Mutations in a minibinder against a phage gp6-like head-tail connector protein

The target is a phage gp6-like head-tail connector protein from Rhodobacterales, possibly a single domain of it.

Target sequence: MTPYLVVPPATMPVDLAALKAHLRVDGYTDNAQIEALQAGAVAMLDGWGGALGRCILPQTWAIDVTGPGPHLLPFPDASDVAVTAEGGALSSVQRNGALGVSVEVQDASAGQDITITAQYALPDARRPAAEVLIKLIVGNWYENRESVVVGMSVNELPMAANALISALRWFRV

The starting design is a helical minibinder of 65 residues: SEEEEIRSMTFEEFLRRTFRVVREALREARRRLGGSASSEELLREFLRLFRRRVPPLVRIWFASR

Predicted complex (target, then binder):
């Protein structure tokens, strides 16, 4: 099954002032470019198809499945799990395990089409690491924006960014 | 093949390739919207274009990492 986005994140993970402080940028001339760089970094990392295999800011995704399960959810860190079918809402049980989050829907019939909707967000304890990761990627792109033609210089920031990705990644089984 | 080339990149090379996609998507978004588009319109179009191109790169490079 492929999840689909129901409610997108309300904001970007790092505010513009914090990005500009990291980049040592004064003034407003590059604001739009810096915002685009963050949007690109988030799109590369976040949600379905992203490098982290998980969601950063609170957002709601759904999957369409059949029967009582157990159904493995597409991301970790699920909350507010809701199950609906043609006849209305169904009760469910969320189980957190070594392979991820699963949902059981005892009242669903074996052939019954149901929709499982949940909110996903990175735990608060992990949020600072995601913010640093975004800053490092944006910083790498911003610092090389004019030197892309000659940008063959060695940069230690990619190693730190890759280590953070490894620390934050979740592998769906 | 293109996939083998992508898999063989260092992370730094991967970031540079992704940055090229950023620049190309932004340039194309500006072309499609014209010079008078708002920053919000530009960002929305940029993301639409960017999200089509990056998931294959991410999938391939991270597949065995």
């Amino acid at each position: 099954m492929t999840p689909y986005l129901v409610v997108p994140p309300a904001t970007m993970p790092v505010d513009l002032a914090a990005l500009k402080a990291h980049l040592r940028v004064d003034g407003y001339t590059d604001n739009a470019q810096i915002e685009a760089l963050q949007a690109g970094a988030v799109a590369m990392l976040d949600g379905w198809g992203g490098a982290l295999g998980r969601c950063i800011l609170p957002q709601t995704w759904a999957i369409d499945v059949t029967g009582p399960g157990p159904h493995l959810l597409p991301f970790p860190d699920a909350s507010d799990v809701a199950v609906t079918a043609e006849g209305g809402a169904l009760s469910s049980v969320q189980r957190n395990g070594a392979l991820g989050v699963s949902v059981e829907v005892q009242d669903a019939s074996a052939g019954q089409d149901i929709t499982i909707t949940a909110q996903y967000a990175l735990p608060d304890a992990r949020r600072p690491a995601a913010e640093v990761l975004i800053k490092l990627i944006v910083g790498n792109w911003y610092e090389n924006r004019e030197s892309v033609v000659v940008g063959m210089s060695v940069n230690e920031l990619p190693m730190a960014a890759n280590a953070l990705i490894s620390a934050l990644r979740w592998f769906r089984v | 093949s293109e996939e083998e080339e992508i898999r063989s990149m260092t992370f730094e090379e991967f970031l540079r390739r992704t940055f090229r996609v950023v620049r190309e998507a932004l340039r194309e978004a500006r072309r499609r919207l014209g010079g008078s588009a708002s920053s919000e319109e530009l960002l929305r179009e940029f993301l639409r274009l960017f999200r089509r191109r990056v998931p294959p790169l991410v999938r391939i490079w991270f597949a065995s990492r």

The site is largely helical. One stretch of the target presents Ala36, Leu37, Ala39, Gly40, Ala43 and Met44, mostly to the binder's third helix, whose far end reaches target Ala51 and Arg169. Target Ile137, Trp141, Arg145 and the patch from Pro158 to Ile165 face mainly the binder's second helix. All structures and effects described here come from computational prediction, and real binding may differ. Each design adds mutations to the running best, initially the starting design, and is compared with it.

T18A is predicted to strengthen binding. Binder Thr18 lies against target Met44 and Trp141, whereas alanine only grazes them, and binder Leu26 gains a contact with target Ala36. Removing a polar, branched side chain from these nonpolar surroundings may let the helix settle more closely, and alanine also suits a helix better. This design becomes the running best.

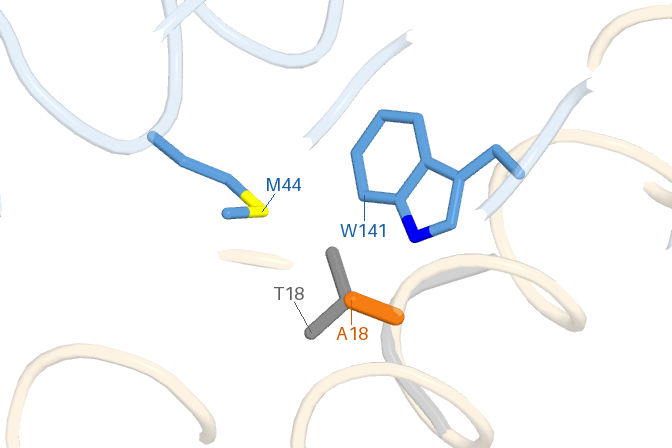
T18A beside target Met44 and Trp141, with the old side chain in gray, the new one in orange and target residues in blue. Dashes in these pictures mark polar contacts in a single prediction; the text counts only contacts that most of the models share.

F19W/F46H is strongly disfavored by the calculation, which yields no reliable complex. In the running best, binder Phe19 rests against target Leu37, Trp141, Asn144 and Arg145, and binder Phe46 covers target Ala36, Ala39 and Gly40. Tryptophan may be too large for the first location and histidine too polar for the second, but their effects cannot be separated.

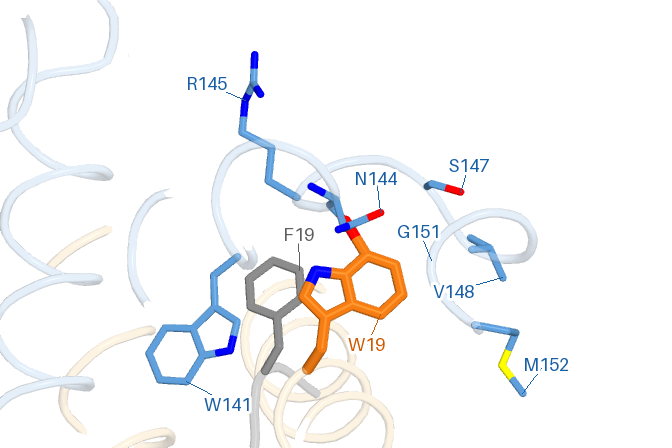
F19W with nearby target residues, including Trp141, Asn144 and Arg145.

For F62I, the predicted effect is strongly negative, and the binder's placement becomes uncertain. Binder Phe62 contacts target Ala51, Ile165 and Arg169, with a backbone hydrogen bond to the arginine. Isoleucine keeps the hydrophobic character, so the loss probably reflects the reach and flat shape of the ring.

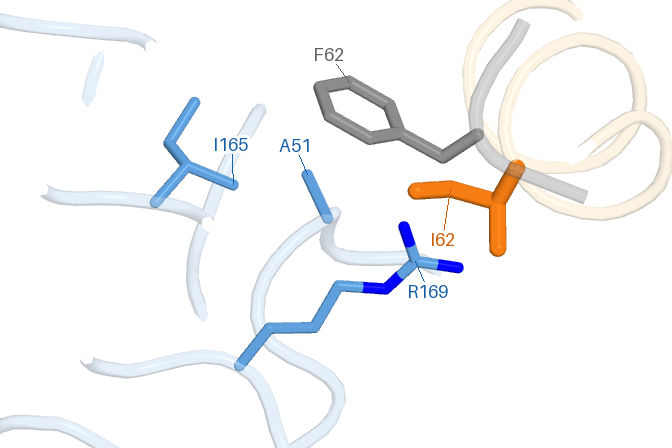
F62I with target Ala51, Ile165 and Arg169.

F11Y is predicted to be highly damaging, leaving no dependable binding arrangement. The ring of binder Phe11 sits against target Pro158, Ala161, Asn162 and Ile165. Tyrosine adds only a hydroxyl, which suggests that this patch lacks either room or a suitable hydrogen-bond partner at the tip of the ring.

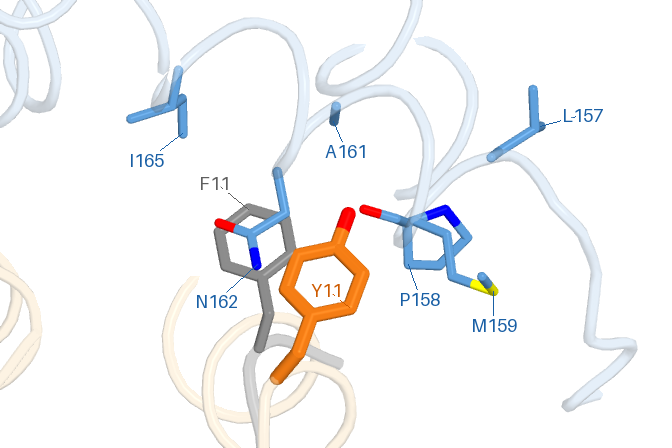
F11Y, laid onto the earlier design's pose, with target Pro158, Ala161, Asn162 and Ile165.

The calculation heavily disfavors R51Y and cannot place the binder with confidence. Binder Arg51 only brushes target Ala43, so the contacts do not explain a loss this large. The mutation removes a positive charge and puts a rigid ring at the edge of the site, and either could matter.

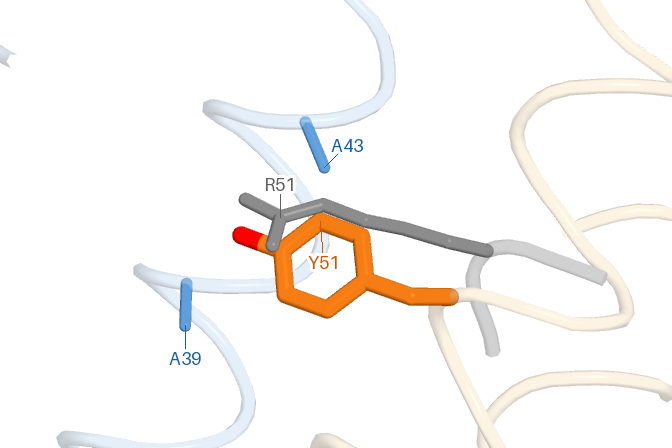
R51Y near target Ala39 and Ala43.

L15I is predicted to weaken binding sharply, with no well-defined complex remaining. Binder Leu15 touches target Pro158 and makes a backbone hydrogen bond to target Trp141. Isoleucine has the same size but branches next to the backbone, which may disturb the helix or the close approach that this bond requires.

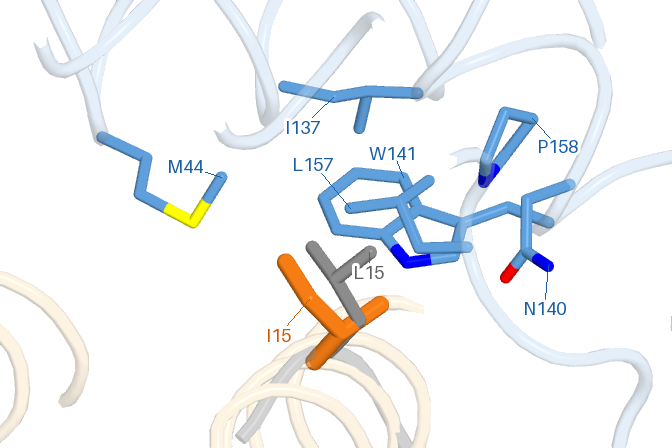
L15I among target residues including Ile137, Trp141 and Pro158.

A18L has a strongly negative predicted effect, and the model no longer settles on a binding position. Binder Ala18 makes only marginal contact with target Met44 and Trp141, which might suggest a gap to fill. Leucine is nonpolar like its surroundings, so its bulk is the more likely difficulty.

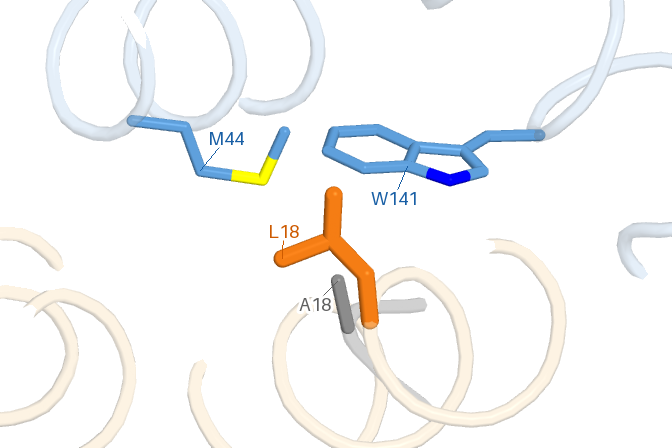
A18L, laid onto the earlier design's pose, beside target Met44 and Trp141.

F19L/F62L is predicted to be very damaging and gives no credible docked structure. It removes the binder ring beside target Leu37, Trp141 and Arg145, together with the one beside target Ala51, Ile165 and Arg169. Leucine offers less flat surface at both places, although the result does not show which replacement costs more.

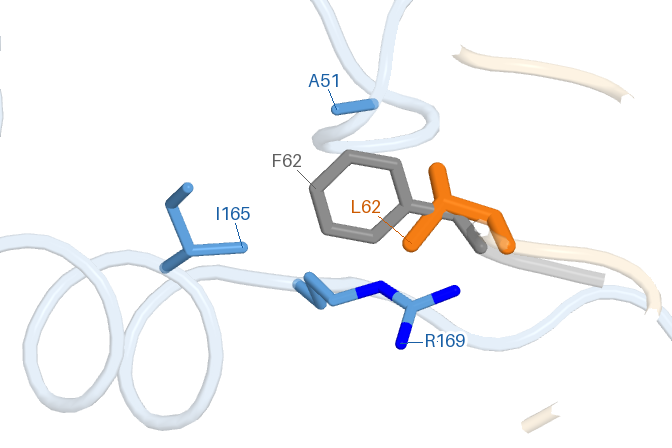
F62L, laid onto the earlier design's pose, with target Ala51, Ile165 and Arg169.

With L26Q, binding is predicted to weaken greatly, and the complex becomes poorly defined. Binder Leu26 provides the contact with target Ala36 that appeared with T18A. An alanine methyl group offers nothing to a polar amide, and the leucine may also help hold the binder's own helices together.

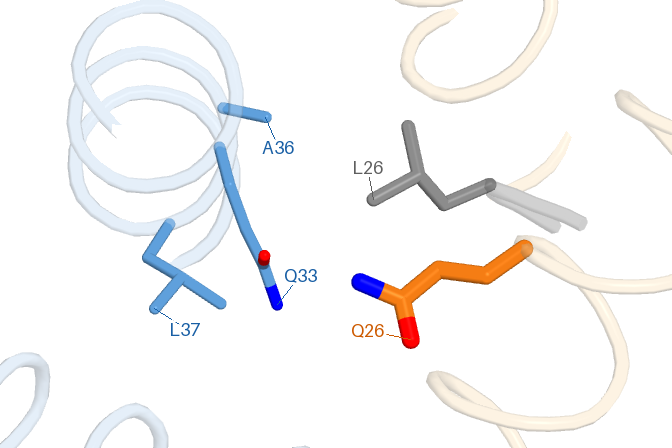
L26Q near target Gln33, Ala36 and Leu37.

V54I is predicted to strengthen binding greatly. Binder residue 54 lies against target Met44 both before and after the mutation. Isoleucine keeps the branching of valine and adds one carbon, so the gain plausibly comes from a fuller fit against the same flexible, nonpolar partner. The running best now carries T18A/V54I.

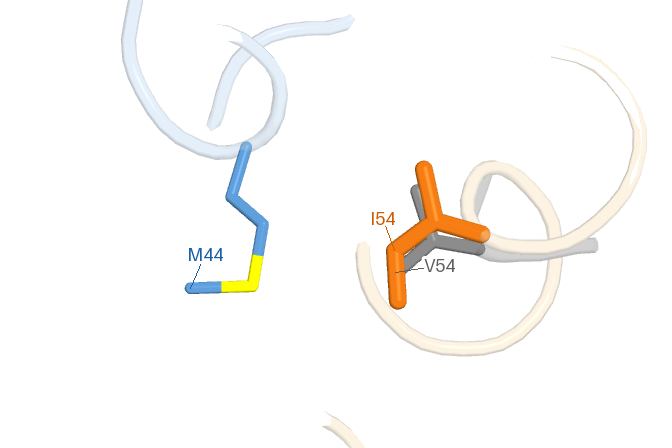
V54I beside target Met44.

F11M is disfavored by the calculation. Methionine keeps the contacts of binder Phe11 with target Pro158, Ala161 and Asn162 but loses the one with Ile165. A slender nonpolar chain appears to cover only part of this patch. Together with the tyrosine result, this points to a close match with the unsubstituted ring.

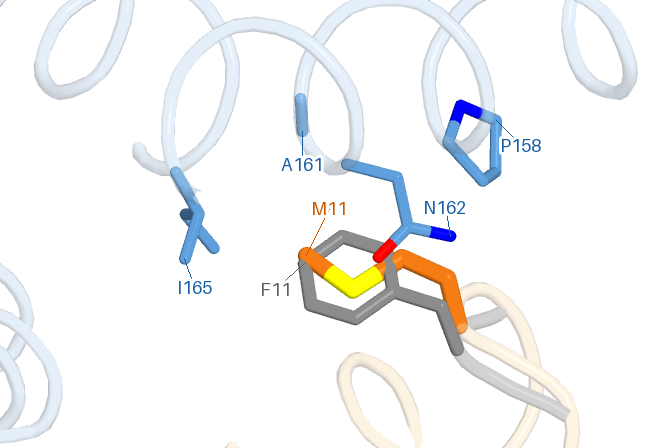
F11M with target Pro158, Ala161, Asn162 and Ile165.

The predicted effect of F19R is strongly negative, with no trustworthy placement of the binder. Binder Phe19 contacts target Leu37, Trp141 and Arg145. Arginine would bring a positive charge against the first two, which are hydrophobic, and close to the like charge of the third. This single mutation shows that position 19 is sensitive on its own.

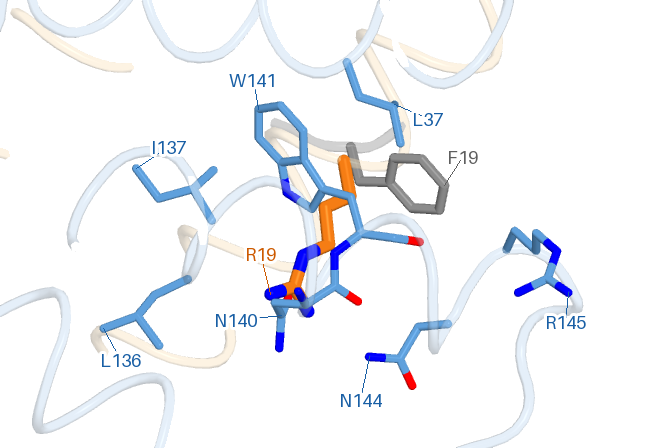
F19R, laid onto the earlier design's pose, with target residues including Leu37, Trp141 and Arg145.

F14I/R65Q is predicted to weaken binding substantially. Binder Phe14 lies against target Met44, and binder Arg65 makes a backbone hydrogen bond to target Arg169. Neither replacement keeps a consistent contact with the target. Isoleucine may be too short to reach the methionine, but the simultaneous loss at the binder's C-terminus prevents assigning the effect to either.

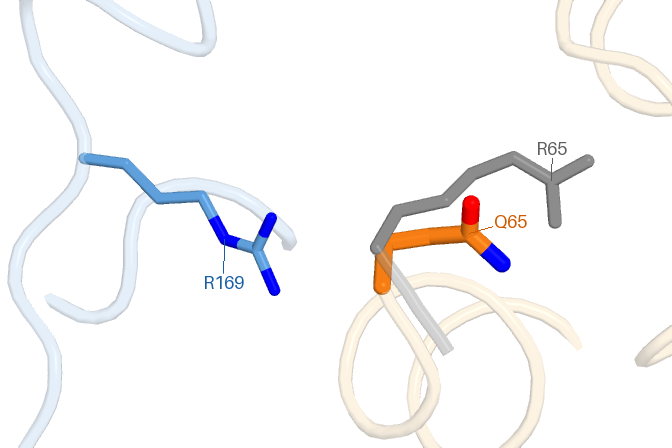
R65Q near target Arg169.

F14T/F19M is also strongly disfavored by the calculation, and no reliable complex forms in the model. Threonine puts a small polar group where binder Phe14 meets target Met44, while methionine replaces the binder ring beside target Leu37, Trp141 and Arg145. Reduced aromatic surface is a reasonable explanation, though the share of each position is unknown.

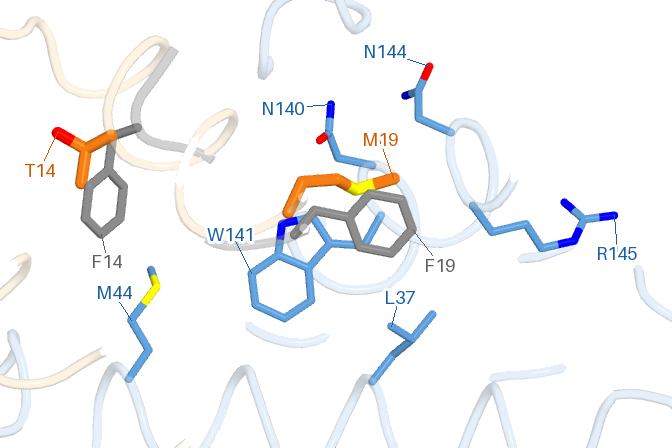
F14T/F19M with target residues including Leu37, Met44, Trp141 and Arg145.

F46W/F62A is predicted to be highly damaging and leaves the binding position unresolved. Binder Phe46 lies over target Ala36 and Gly40, where tryptophan may be too bulky. Alanine at binder position 62 removes the ring that spans target Ala51, Ile165 and Arg169. Since F62I alone is very costly, that removal could be enough, so little can be concluded about position 46.

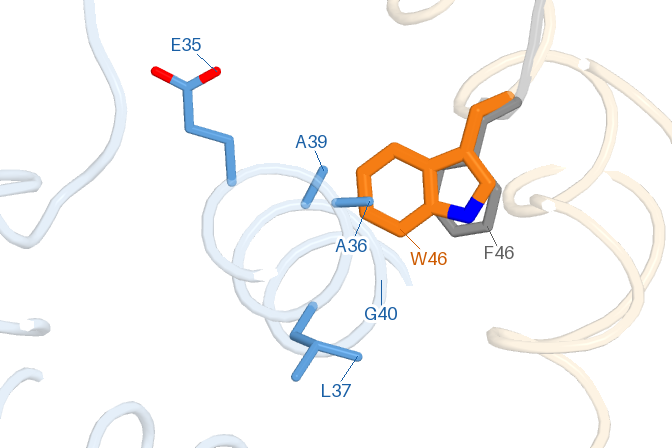
F46W, laid onto the earlier design's pose, with target residues including Ala36, Ala39 and Gly40.

For F11T/R51W, the calculation gives a strongly negative effect and no convincing complex. Threonine is probably too small and polar to replace binder Phe11 across target Pro158, Ala161, Asn162 and Ile165. Tryptophan replaces binder Arg51, which has only a glancing contact with target Ala43. Both positions have already proved sensitive to single mutations, so either could be responsible.

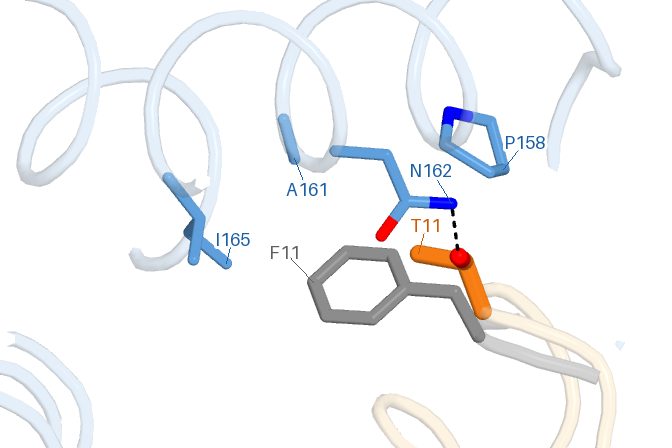
F11T with target Pro158, Ala161, Asn162 and Ile165.

V22F/R23Q is predicted to be advantageous. Binder Val22 touches only target Trp141, whereas phenylalanine also reaches Ala36, Leu37 and Gly40. Binder Arg23 has a hydrogen bond to target Ser147, which glutamine gives up for a faint contact with Arg145. Elsewhere, binder Leu15 gains target Asn140, binder Leu26 and Phe46 lose target Ala36, and binder Phe50 loses target Met44. The ring's wider coverage is a plausible source of the gain, but neither mutation is tested alone. Both join T18A/V54I in the running best.

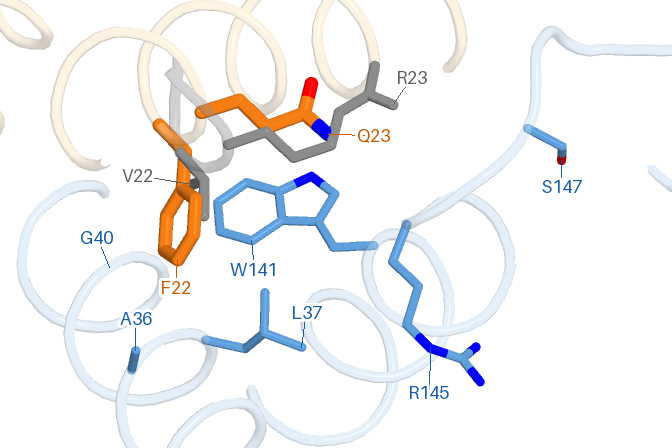
V22F/R23Q with target Ala36, Leu37, Gly40, Trp141, Arg145 and Ser147.

R16Y/A18L is predicted to weaken binding. Binder Arg16 just reaches target Val149, while tyrosine hydrogen-bonds to the backbone of target Ser147 and Val148 and contacts Val148 and Val150. Binder Leu18 meets target Met44, as does Leu15, and binder Ile54 gains target Ala43. However, binder Phe14 loses target Met44 and binder Phe46 loses target Gly40. Leucine can evidently be accommodated in this background, but it may displace existing contacts, consistent with the earlier cost of A18L. The tyrosine's own contribution remains unknown.

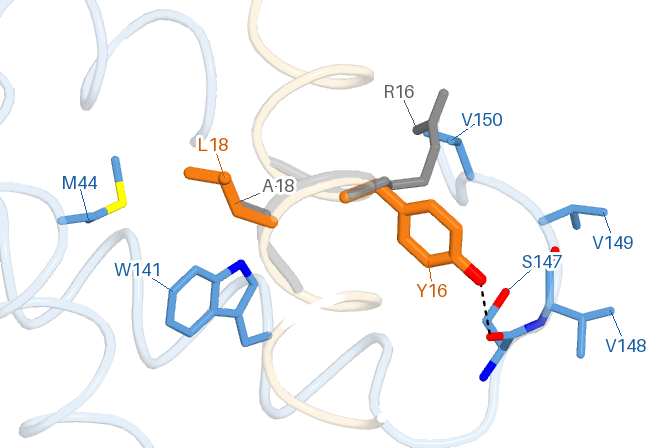
R16Y/A18L with target Met44, Trp141 and Ser147 through Val150.

L15T is strongly disfavored by the calculation. Binder Leu15 lies against target Ile137 and Asn140 and keeps its backbone hydrogen bond to Trp141. Threonine loses these interactions and only skims target Trp141 and Leu157. It is shorter and more polar, and like isoleucine it branches next to the backbone, a shape that this position seems to tolerate poorly.

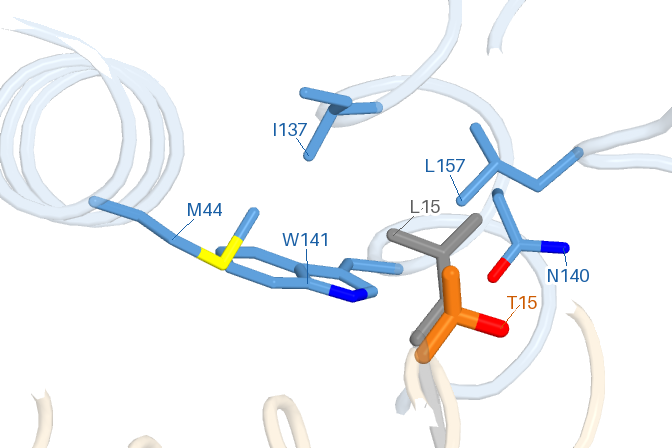
L15T with target residues including Ile137, Asn140, Trp141 and Leu157.

The best design overall carries T18A/V22F/R23Q/V54I. It is predicted to bind much more strongly than the starting design, and its interface is modelled with confidence.

Final sequence: SEEEEIRSMTFEEFLRRAFRVFQEALREARRRLGGSASSEELLREFLRLFRRRIPPLVRIWFASR

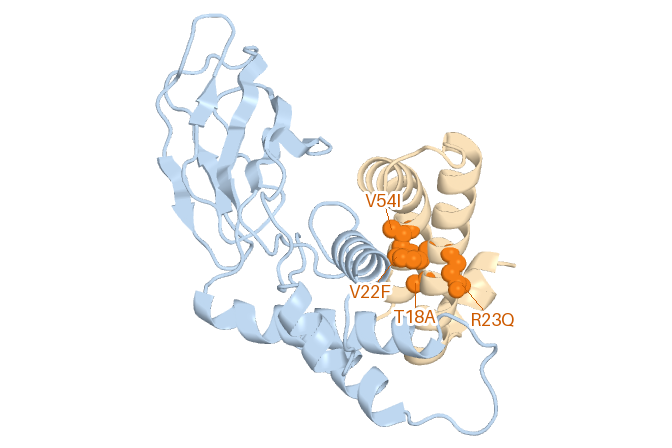
The final complex, with the target in pale blue, the binder in pale orange and the side chains that differ from the start as orange spheres.

For this target, the predictions favor a mostly nonpolar binder face with closely matched side-chain shapes. They favor phenylalanine at binder position 11 against the target patch from Pro158 to Ile165, at 19 against Leu37, Trp141 and Arg145, and at 62 against Ala51, Ile165 and Arg169. Leucine is preferred at binder position 15, beside target Ile137 and Trp141. Around target Met44, the preferred arrangement is isoleucine at 54 and a small alanine at 18, with Phe14 retained. Phenylalanine at 22, supported only in combination with Gln23, bridges target Trp141 and the helix bearing Ala36 and Gly40. Binder Leu43, Phe46, Leu47 and Phe50 cover that helix's small residues, although none is tested individually.

The predictions argue against polar or charged groups at binder positions 11, 19 and 26, branching next to the backbone at 15, leucine's bulk at 18, aromatic replacement of Arg51, and loss of the ring at 11 or 62. Additional contacts are not enough by themselves: the favored designs appear to refine the fit while keeping these anchoring residues in place.